# Fitting a helical minibinder to a peroxide-response regulator

An exposed patch of aromatic side chains sets a chemical problem: a binder must cover the nonpolar rings while accommodating the charges and backbone groups around them. Here that surface belongs to the probable hydrogen peroxide-inducible genes activator from Actinomycetes, and the binder has 65 residues in three helices.

Target, possibly one domain of the protein: MEVKQLEAFLAVSEHLHFGRAASQLFMAQAPLSRTISSLETELGARLFERNTRTVALTEAGLALIDPAREALSAMRRAANTVAAVTKGELGVLRVEFSGVAAHPIVVALARRMRAENPGIRVELASQPISRPAMQNLVDGATDVALGRWDQLPPGISSRVLMLDSLVVALPRTHRLASAETINFGDVAGEPFVSLPYSGGSITTDRLWRLGFAYGKAIDNVQFAPDTPSCIALVSADVGCHLALGSVGRRTTSPDVVFVKLAPEDSARVPDVHLRVAWRTTSPSPAVQAALQYLNPHPAGLAESDASGNPAGQLP

Starting binder: MKEITQKEFEKLLQQMLFYLLMIKERFGESDKYKRFSKLFDYIAESNLDKETMEFNRDKFKKAAQ

A model of the two together, with the target as the first chain:
Amino acid sequence: MEVKQLEAFLAVSEHLHFGRAASQLFMAQAPLSRTISSLETELGARLFERNTRTVALTEAGLALIDPAREALSAMRRAANTVAAVTKGELGVLRVEFSGVAAHPIVVALARRMRAENPGIRVELASQPISRPAMQNLVDGATDVALGRWDQLPPGISSRVLMLDSLVVALPRTHRLASAETINFGDVAGEPFVSLPYSGGSITTDRLWRLGFAYGKAIDNVQFAPDTPSCIALVSADVGCHLALGSVGRRTTSPDVVFVKLAPEDSARVPDVHLRVAWRTTSPSPAVQAALQYLNPHPAGLAESDASGNPAGQLP
Amino acid sequence: MKEITQKEFEKLLQQMLFYLLMIKERFGESDKYKRFSKLFDYIAESNLDKETMEFNRDKFKKAAQ
């Protein structure tokens, strides 16, 4: 059983389409299909059912997903350890993050790692929404992720770094643009521009929960792939956007205002947490060092009790 | 089977979230709520293929257990 077989399996299980999985893996479809068939022969079970229109996982295929991810993660860690020793580096720390609130945190982390752990190379990558960073963490492509997740997969530990607030992004010409706060009922019927819920958008989840609290289905007139695009659509008078307070504090736009959501409406939905996440078992020395520098931000969490995973308590 | 658009899928997800929240209000954190919540999470996460939005019946059944 080989790495390429497990990579092929996970790609097909994600896309449920051999052509798209092959494209993701930068290979032709026929070799991909042969790689899957070879794995099925080796394991003595079919992992997929196929017909002229669909690809579906078998019961055996469903059972293989988590073990295959764990195996690939372990192999990546082994390879990274040897590469670091061979090149004279003590290690590499890969950090993925999403959201503007994470930016000063990862900058401070990178600076401290350079000063106090100079043998460790820090690699940073941003993501438009939090789910890709979590997927890369699960798959072993990154070591530490910062983002917004209400629930975490098995084998992932996290710690809350700060709370964030909810604000409404409005066109500057909007009748509520000068308000100190917005009661959500006053905007619940308006058009909204949003990040996809299917992509794991925390703000769209909160938006729809607020809609439910008011008995109103939210009119998502347009979905956009990232926060800058949502803000541009608000600037173009396409609709309102439910945003994080951290976005409002860090965004300068002459055509958009950010107005705080009333406290009673914020209380109707779960808190928004910025978290750091890592794989629970066998954190590398690089990850352990990083976690010592990533502490709750005083301005964001001064009195909050973070109901995080037990692994937030490092040795 | 016809493909659905991203916007149609998102609209379906909002409707499903509303039903999940109504179930929670009426039945609390019952076994039925917990099973429905797992199914919803699976649908929302597993059908991220923007081109087909195809549904994996067997993966769905396992998530429902």

All structures and effects described here are computed, judged from the interfaces of predicted complexes rather than measured. Every change is made in the binder, and each mutant is compared with the parent sequence, the best design so far.

## K7R/L17M

In helix 1, K7 hydrogen-bonds to the backbone of target V221, and L17 rests on target W208. Predicted stability is essentially unchanged. R7 forms a salt bridge with target D219, and M17 reaches target Y197, D205 and W208. Binder Q6 loses its hydrogen bond to target S198, so gains and losses may cancel.

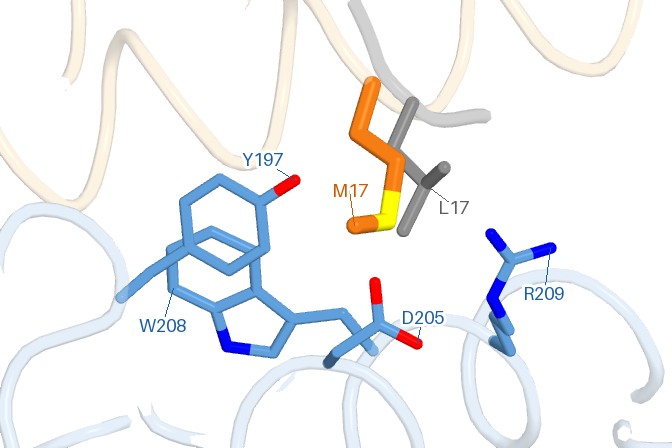
L17M beside target Y197, D205, W208 and R209, with the old side chain gray, the new one orange and target residues blue. Throughout, dashed lines are the polar contacts of just the one model drawn; some don't hold up in repeat predictions, and the text doesn't count them.

## E10K/N56D

E10, in helix 1, hydrogen-bonds to the target backbone at Y197 and S198, while N56, in helix 3, touches target L16. The pair is predicted to destabilize the complex severely. No reliable binding geometry emerges. A carboxylate can accept hydrogen bonds from backbone amides and lysine cannot, which makes E10K a plausible cause.

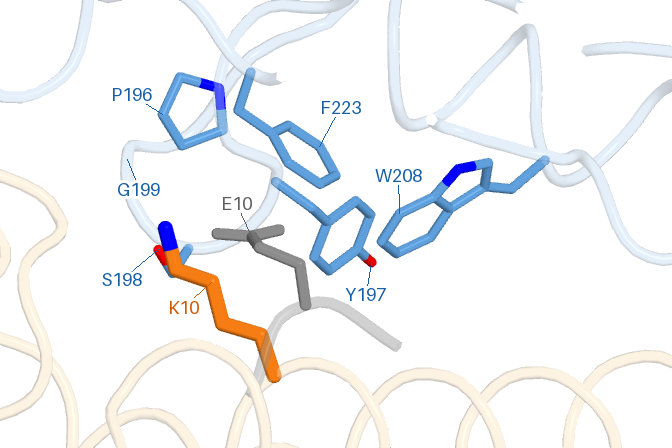
E10K overlaid on the parent's pose, near target P196, Y197, S198 and F223.

## M22F/E25I

M22 and E25, late in helix 1, both lie against target F212. The predicted effect is neutral. I25 keeps that contact while F22 only grazes the ring, suggesting some latitude at this edge.

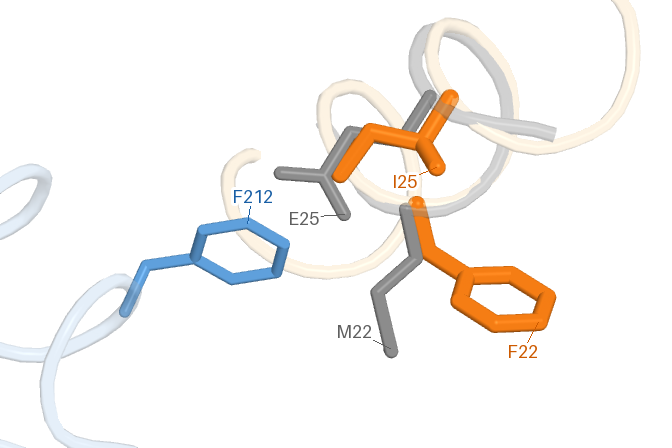
M22F and E25I beside target F212, with the old binder superimposed.

## E10K/L13R

E10 bonds to target Y197 and S198, and L13, a turn along, contacts both as well as target W208. A large predicted loss follows, and the binder cannot be placed with confidence. Both mutants carrying E10K fare alike, though burying arginine among aromatic rings could be costly too.

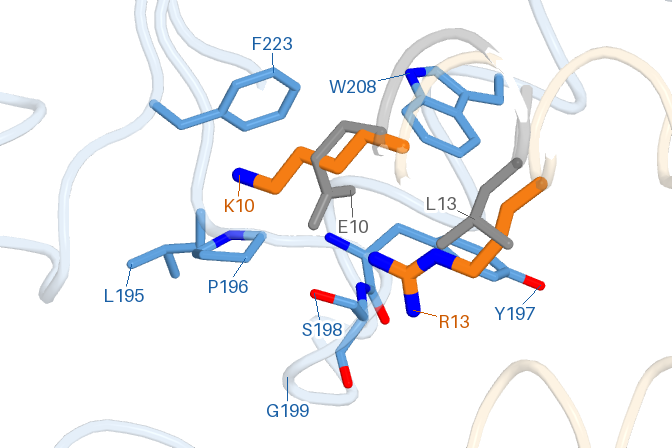
E10K and L13R overlaid on the parent's pose, near target Y197, S198, W208 and F223.

## L21R/E25H

L21, in helix 1, sits against target R209 and F212, and E25 shares the F212 contact. These changes are predicted to destabilize the complex greatly, leaving its arrangement uncertain. Since position 25 has accepted isoleucine, repulsion between R21 and target R209 is the likelier explanation.

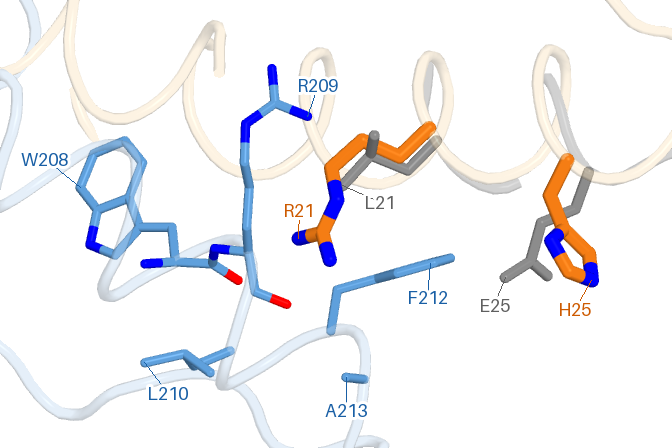
L21R and E25H overlaid on the parent's pose, near target W208, R209 and F212.

## Q14Y/D49E

Q14, midway along helix 1, contacts target W208 and A217 and hydrogen-bonds to the target's I218 backbone. Loop residue D49 pairs with target R20. The result is a predicted loss. Y14 retains the hydrogen bond, but the binder shifts, its F18 leaves target W208 and G211, and E49 has no steady partner. Tyrosine may be too bulky here.

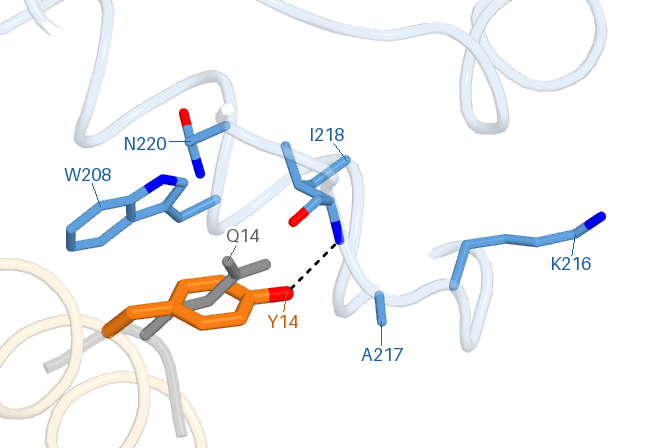
Q14Y among target W208, K216, A217 and I218.

## Q6N/D49E

Q6, early in helix 1, hydrogen-bonds to target S198, and D49 forms its salt bridge with target R20. The mutant shows neither a predicted gain nor a loss. Both interactions disappear, so they seem dispensable. This also points to Q14Y as the source of the preceding loss.

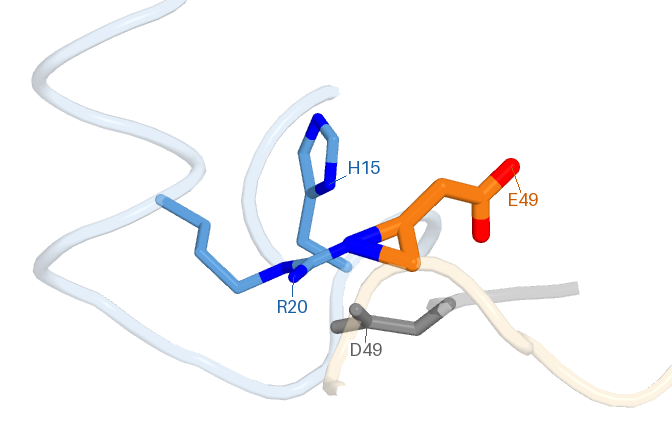
D49E near target H15 and R20.

## K7L/L21D

K7 contacts target V221, and L21 covers part of target R209 and F212. Predicted stability falls sharply, with no dependable model of the complex. Aspartate might have complemented R209, yet mutants with either charge at position 21 fare poorly. Losing nonpolar cover for target F212 would explain both better than repulsion does, although neither change is tested alone.

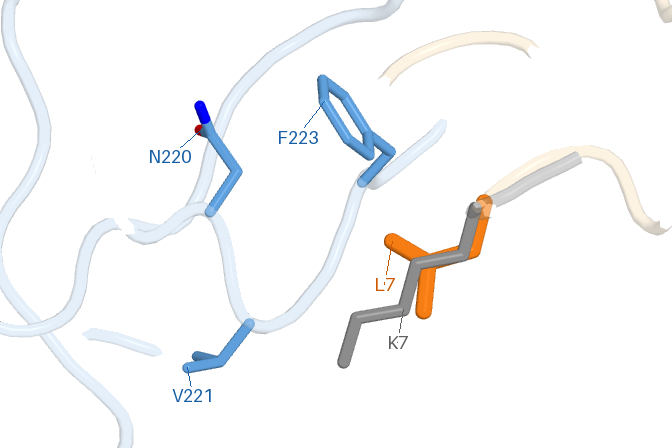
K7L near target N220, V221 and F223.

## L17R/F18Y

L17 touches target W208, and its neighbor F18 nestles among target W208, G211, F212, K216 and A217. The predicted loss is large, even though R17 gains a salt bridge to target D205 and Y18 adds hydrogen bonds to the target backbone. R17 also approaches the like charge of target R209. That repulsion, or the cost of stripping water from polar groups, may outweigh the new bonds.

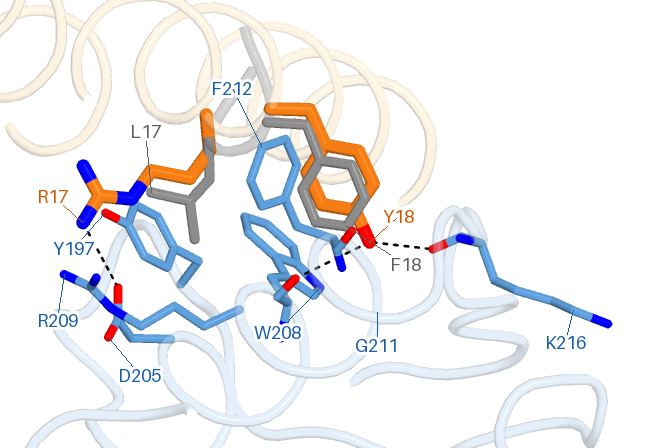
L17R and F18Y among target D205, W208, R209 and F212, with the old binder superimposed.

## K7M/S37K

K7 bonds to the backbone of target V221, whereas S37, in helix 2, makes no consistent contact. Together the changes are predicted to stabilize the complex, and this mutant becomes the parent sequence. M7 settles against target F223, and K37 brushes target Q151. Methionine suits an aromatic neighbor, but the two contributions cannot be separated.

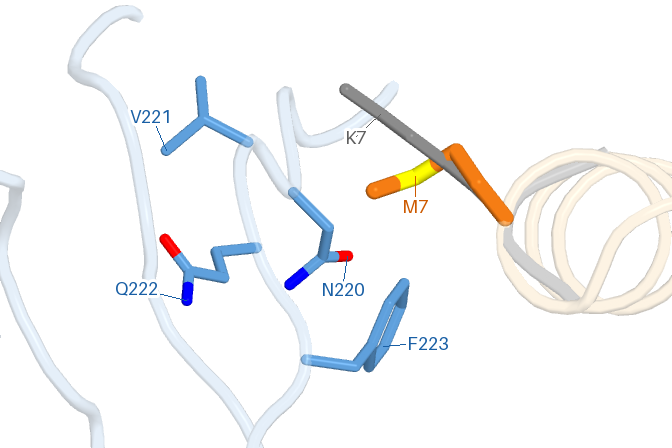
K7M beside target N220, V221, Q222 and F223.

## Q14W/F18I

Q14 holds the backbone of target I218, and F18 lies against target W208 and F212. This mutant brings a large predicted loss. The binder docks differently, with W14 on target W208, R209 and F212, and I18 over at target Y197. Enlarging one side chain while shrinking the other probably spoils the shape match.

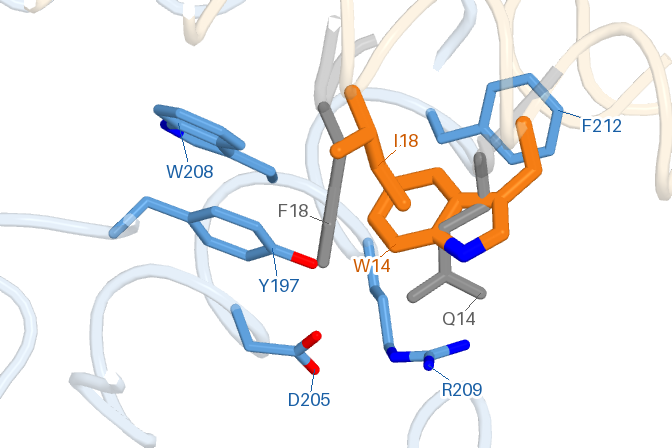
Q14W and F18I near target Y197, W208, R209 and F212, with the old binder superimposed.

## Q14L/E45Y

Q14 bonds to target I218, while E45, in helix 2, leans on target R131. The changes are predicted to destabilize the complex strongly. L14 contacts target Y197, T204, W208 and F223, and Y45 contacts target R131 and S198, but a shift pulls binder L13 and L17 off target W208. Every replacement for Q14 accompanies a moved binder, suggesting that both its size and its hydrogen bond position the helix.

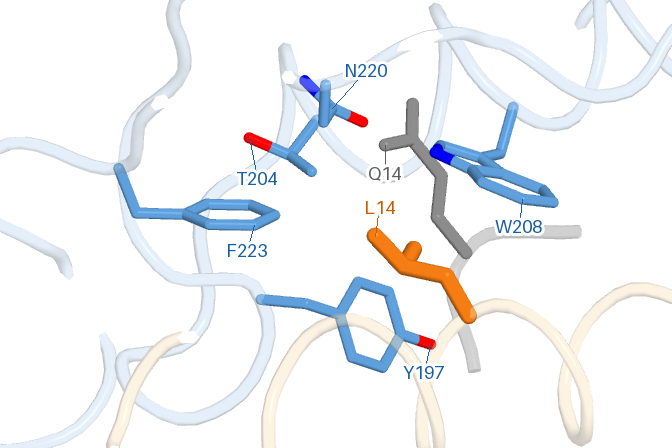
Q14L among target Y197, T204, W208 and F223, with the old binder superimposed.

## E25P/A44G

E25 contacts target F212, and A44, in helix 2, only skims target R131 and S198. A predicted loss results. P25 gives up the F212 contact, while G44 keeps alanine's faint ones. Proline and glycine both tend to weaken helices, so the cost may lie partly in the binder's fold.

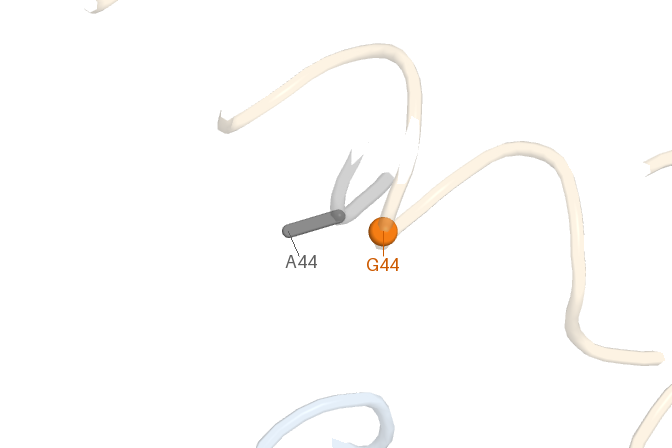
A44G, with no target residue close enough to be drawn.

## F40L/Y42H

In helix 2, F40 rests on target Y197, and Y42 has no steady target partner. The outcome is a predicted gain, and both changes enter the parent sequence. L40 scarcely reaches Y197, but H42 hydrogen-bonds to the backbone of target S13 and contacts target I65. Binder R35 and K38 also engage target E59 and L62, respectively. The smaller side chains may let helix 2 settle onto this second patch.

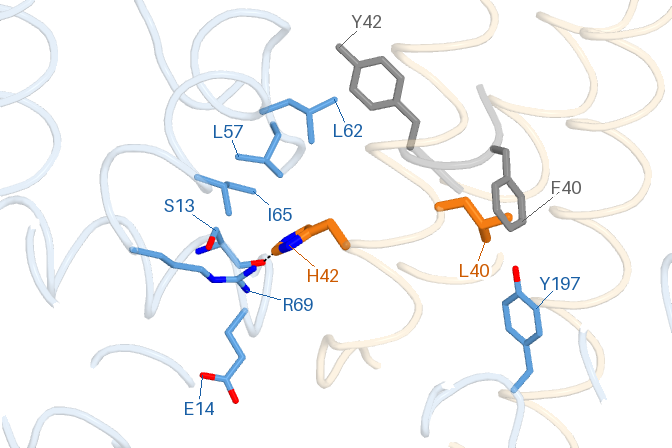
F40L and Y42H with target S13, L62, I65 and Y197, with the old binder superimposed.

## R35Y/N56Y

R35, in helix 2, now forms a salt bridge with target E59, and N56 lightly touches target L16. The two tyrosines are predicted to stabilize the complex and are kept. Y35 lies across target E59 and L62, while Y56 covers target L16 and A56 and hydrogen-bonds to the target's L57 backbone. Broader packing plausibly more than repays the lost salt bridge.

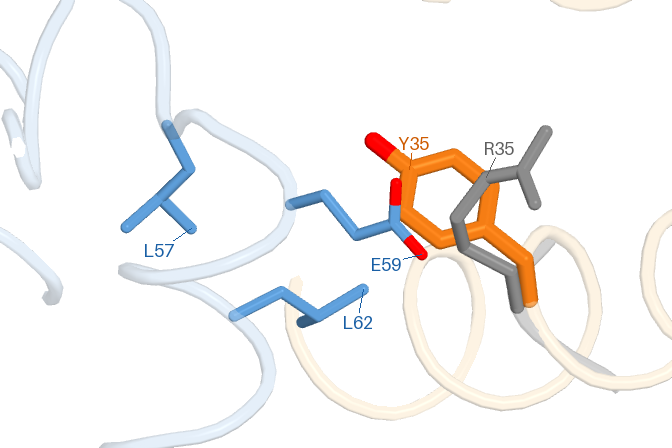
R35Y beside target L57, E59 and L62.

## K7M/R35Y/S37K/F40L/Y42H/N56Y

The best design overall carries these six changes, with a large predicted gain over the start and a confidently modelled interface.

Final binder: MKEITQMEFEKLLQQMLFYLLMIKERFGESDKYKYFKKLLDHIAESNLDKETMEFYRDKFKKAAQ

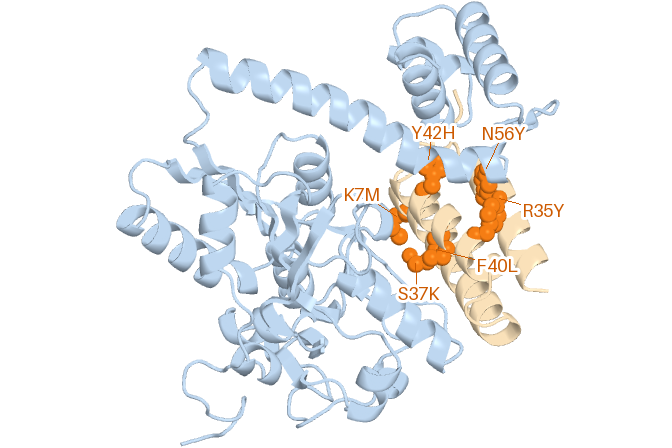
The whole final complex, with the target pale blue, the binder pale orange and side chains that differ from the start as orange spheres.

## What this target wants from a binder

The predictions favor a nonpolar stripe on helix 1, formed by L13, L17, F18 and L21, laid over target Y197, W208 and F212. Binder E10 and Q14 appear to align that stripe through hydrogen bonds to the target backbone, and M7 extends it toward target F223. Binder positions 6, 22 and 49 seem more forgiving.

They also favor covering the second patch, around target S13, L16, A56 and L62, with histidine at binder position 42 and tyrosines at 35 and 56. These residues arrive in paired changes, so their individual worth remains an inference.

The predictions argue against reversing the charge at binder position 10, placing charges in the nonpolar stripe, replacing Q14 with aromatic or hydrophobic residues, and putting proline or glycine into the helices. Added salt bridges and hydrogen bonds do not by themselves ensure a predicted gain.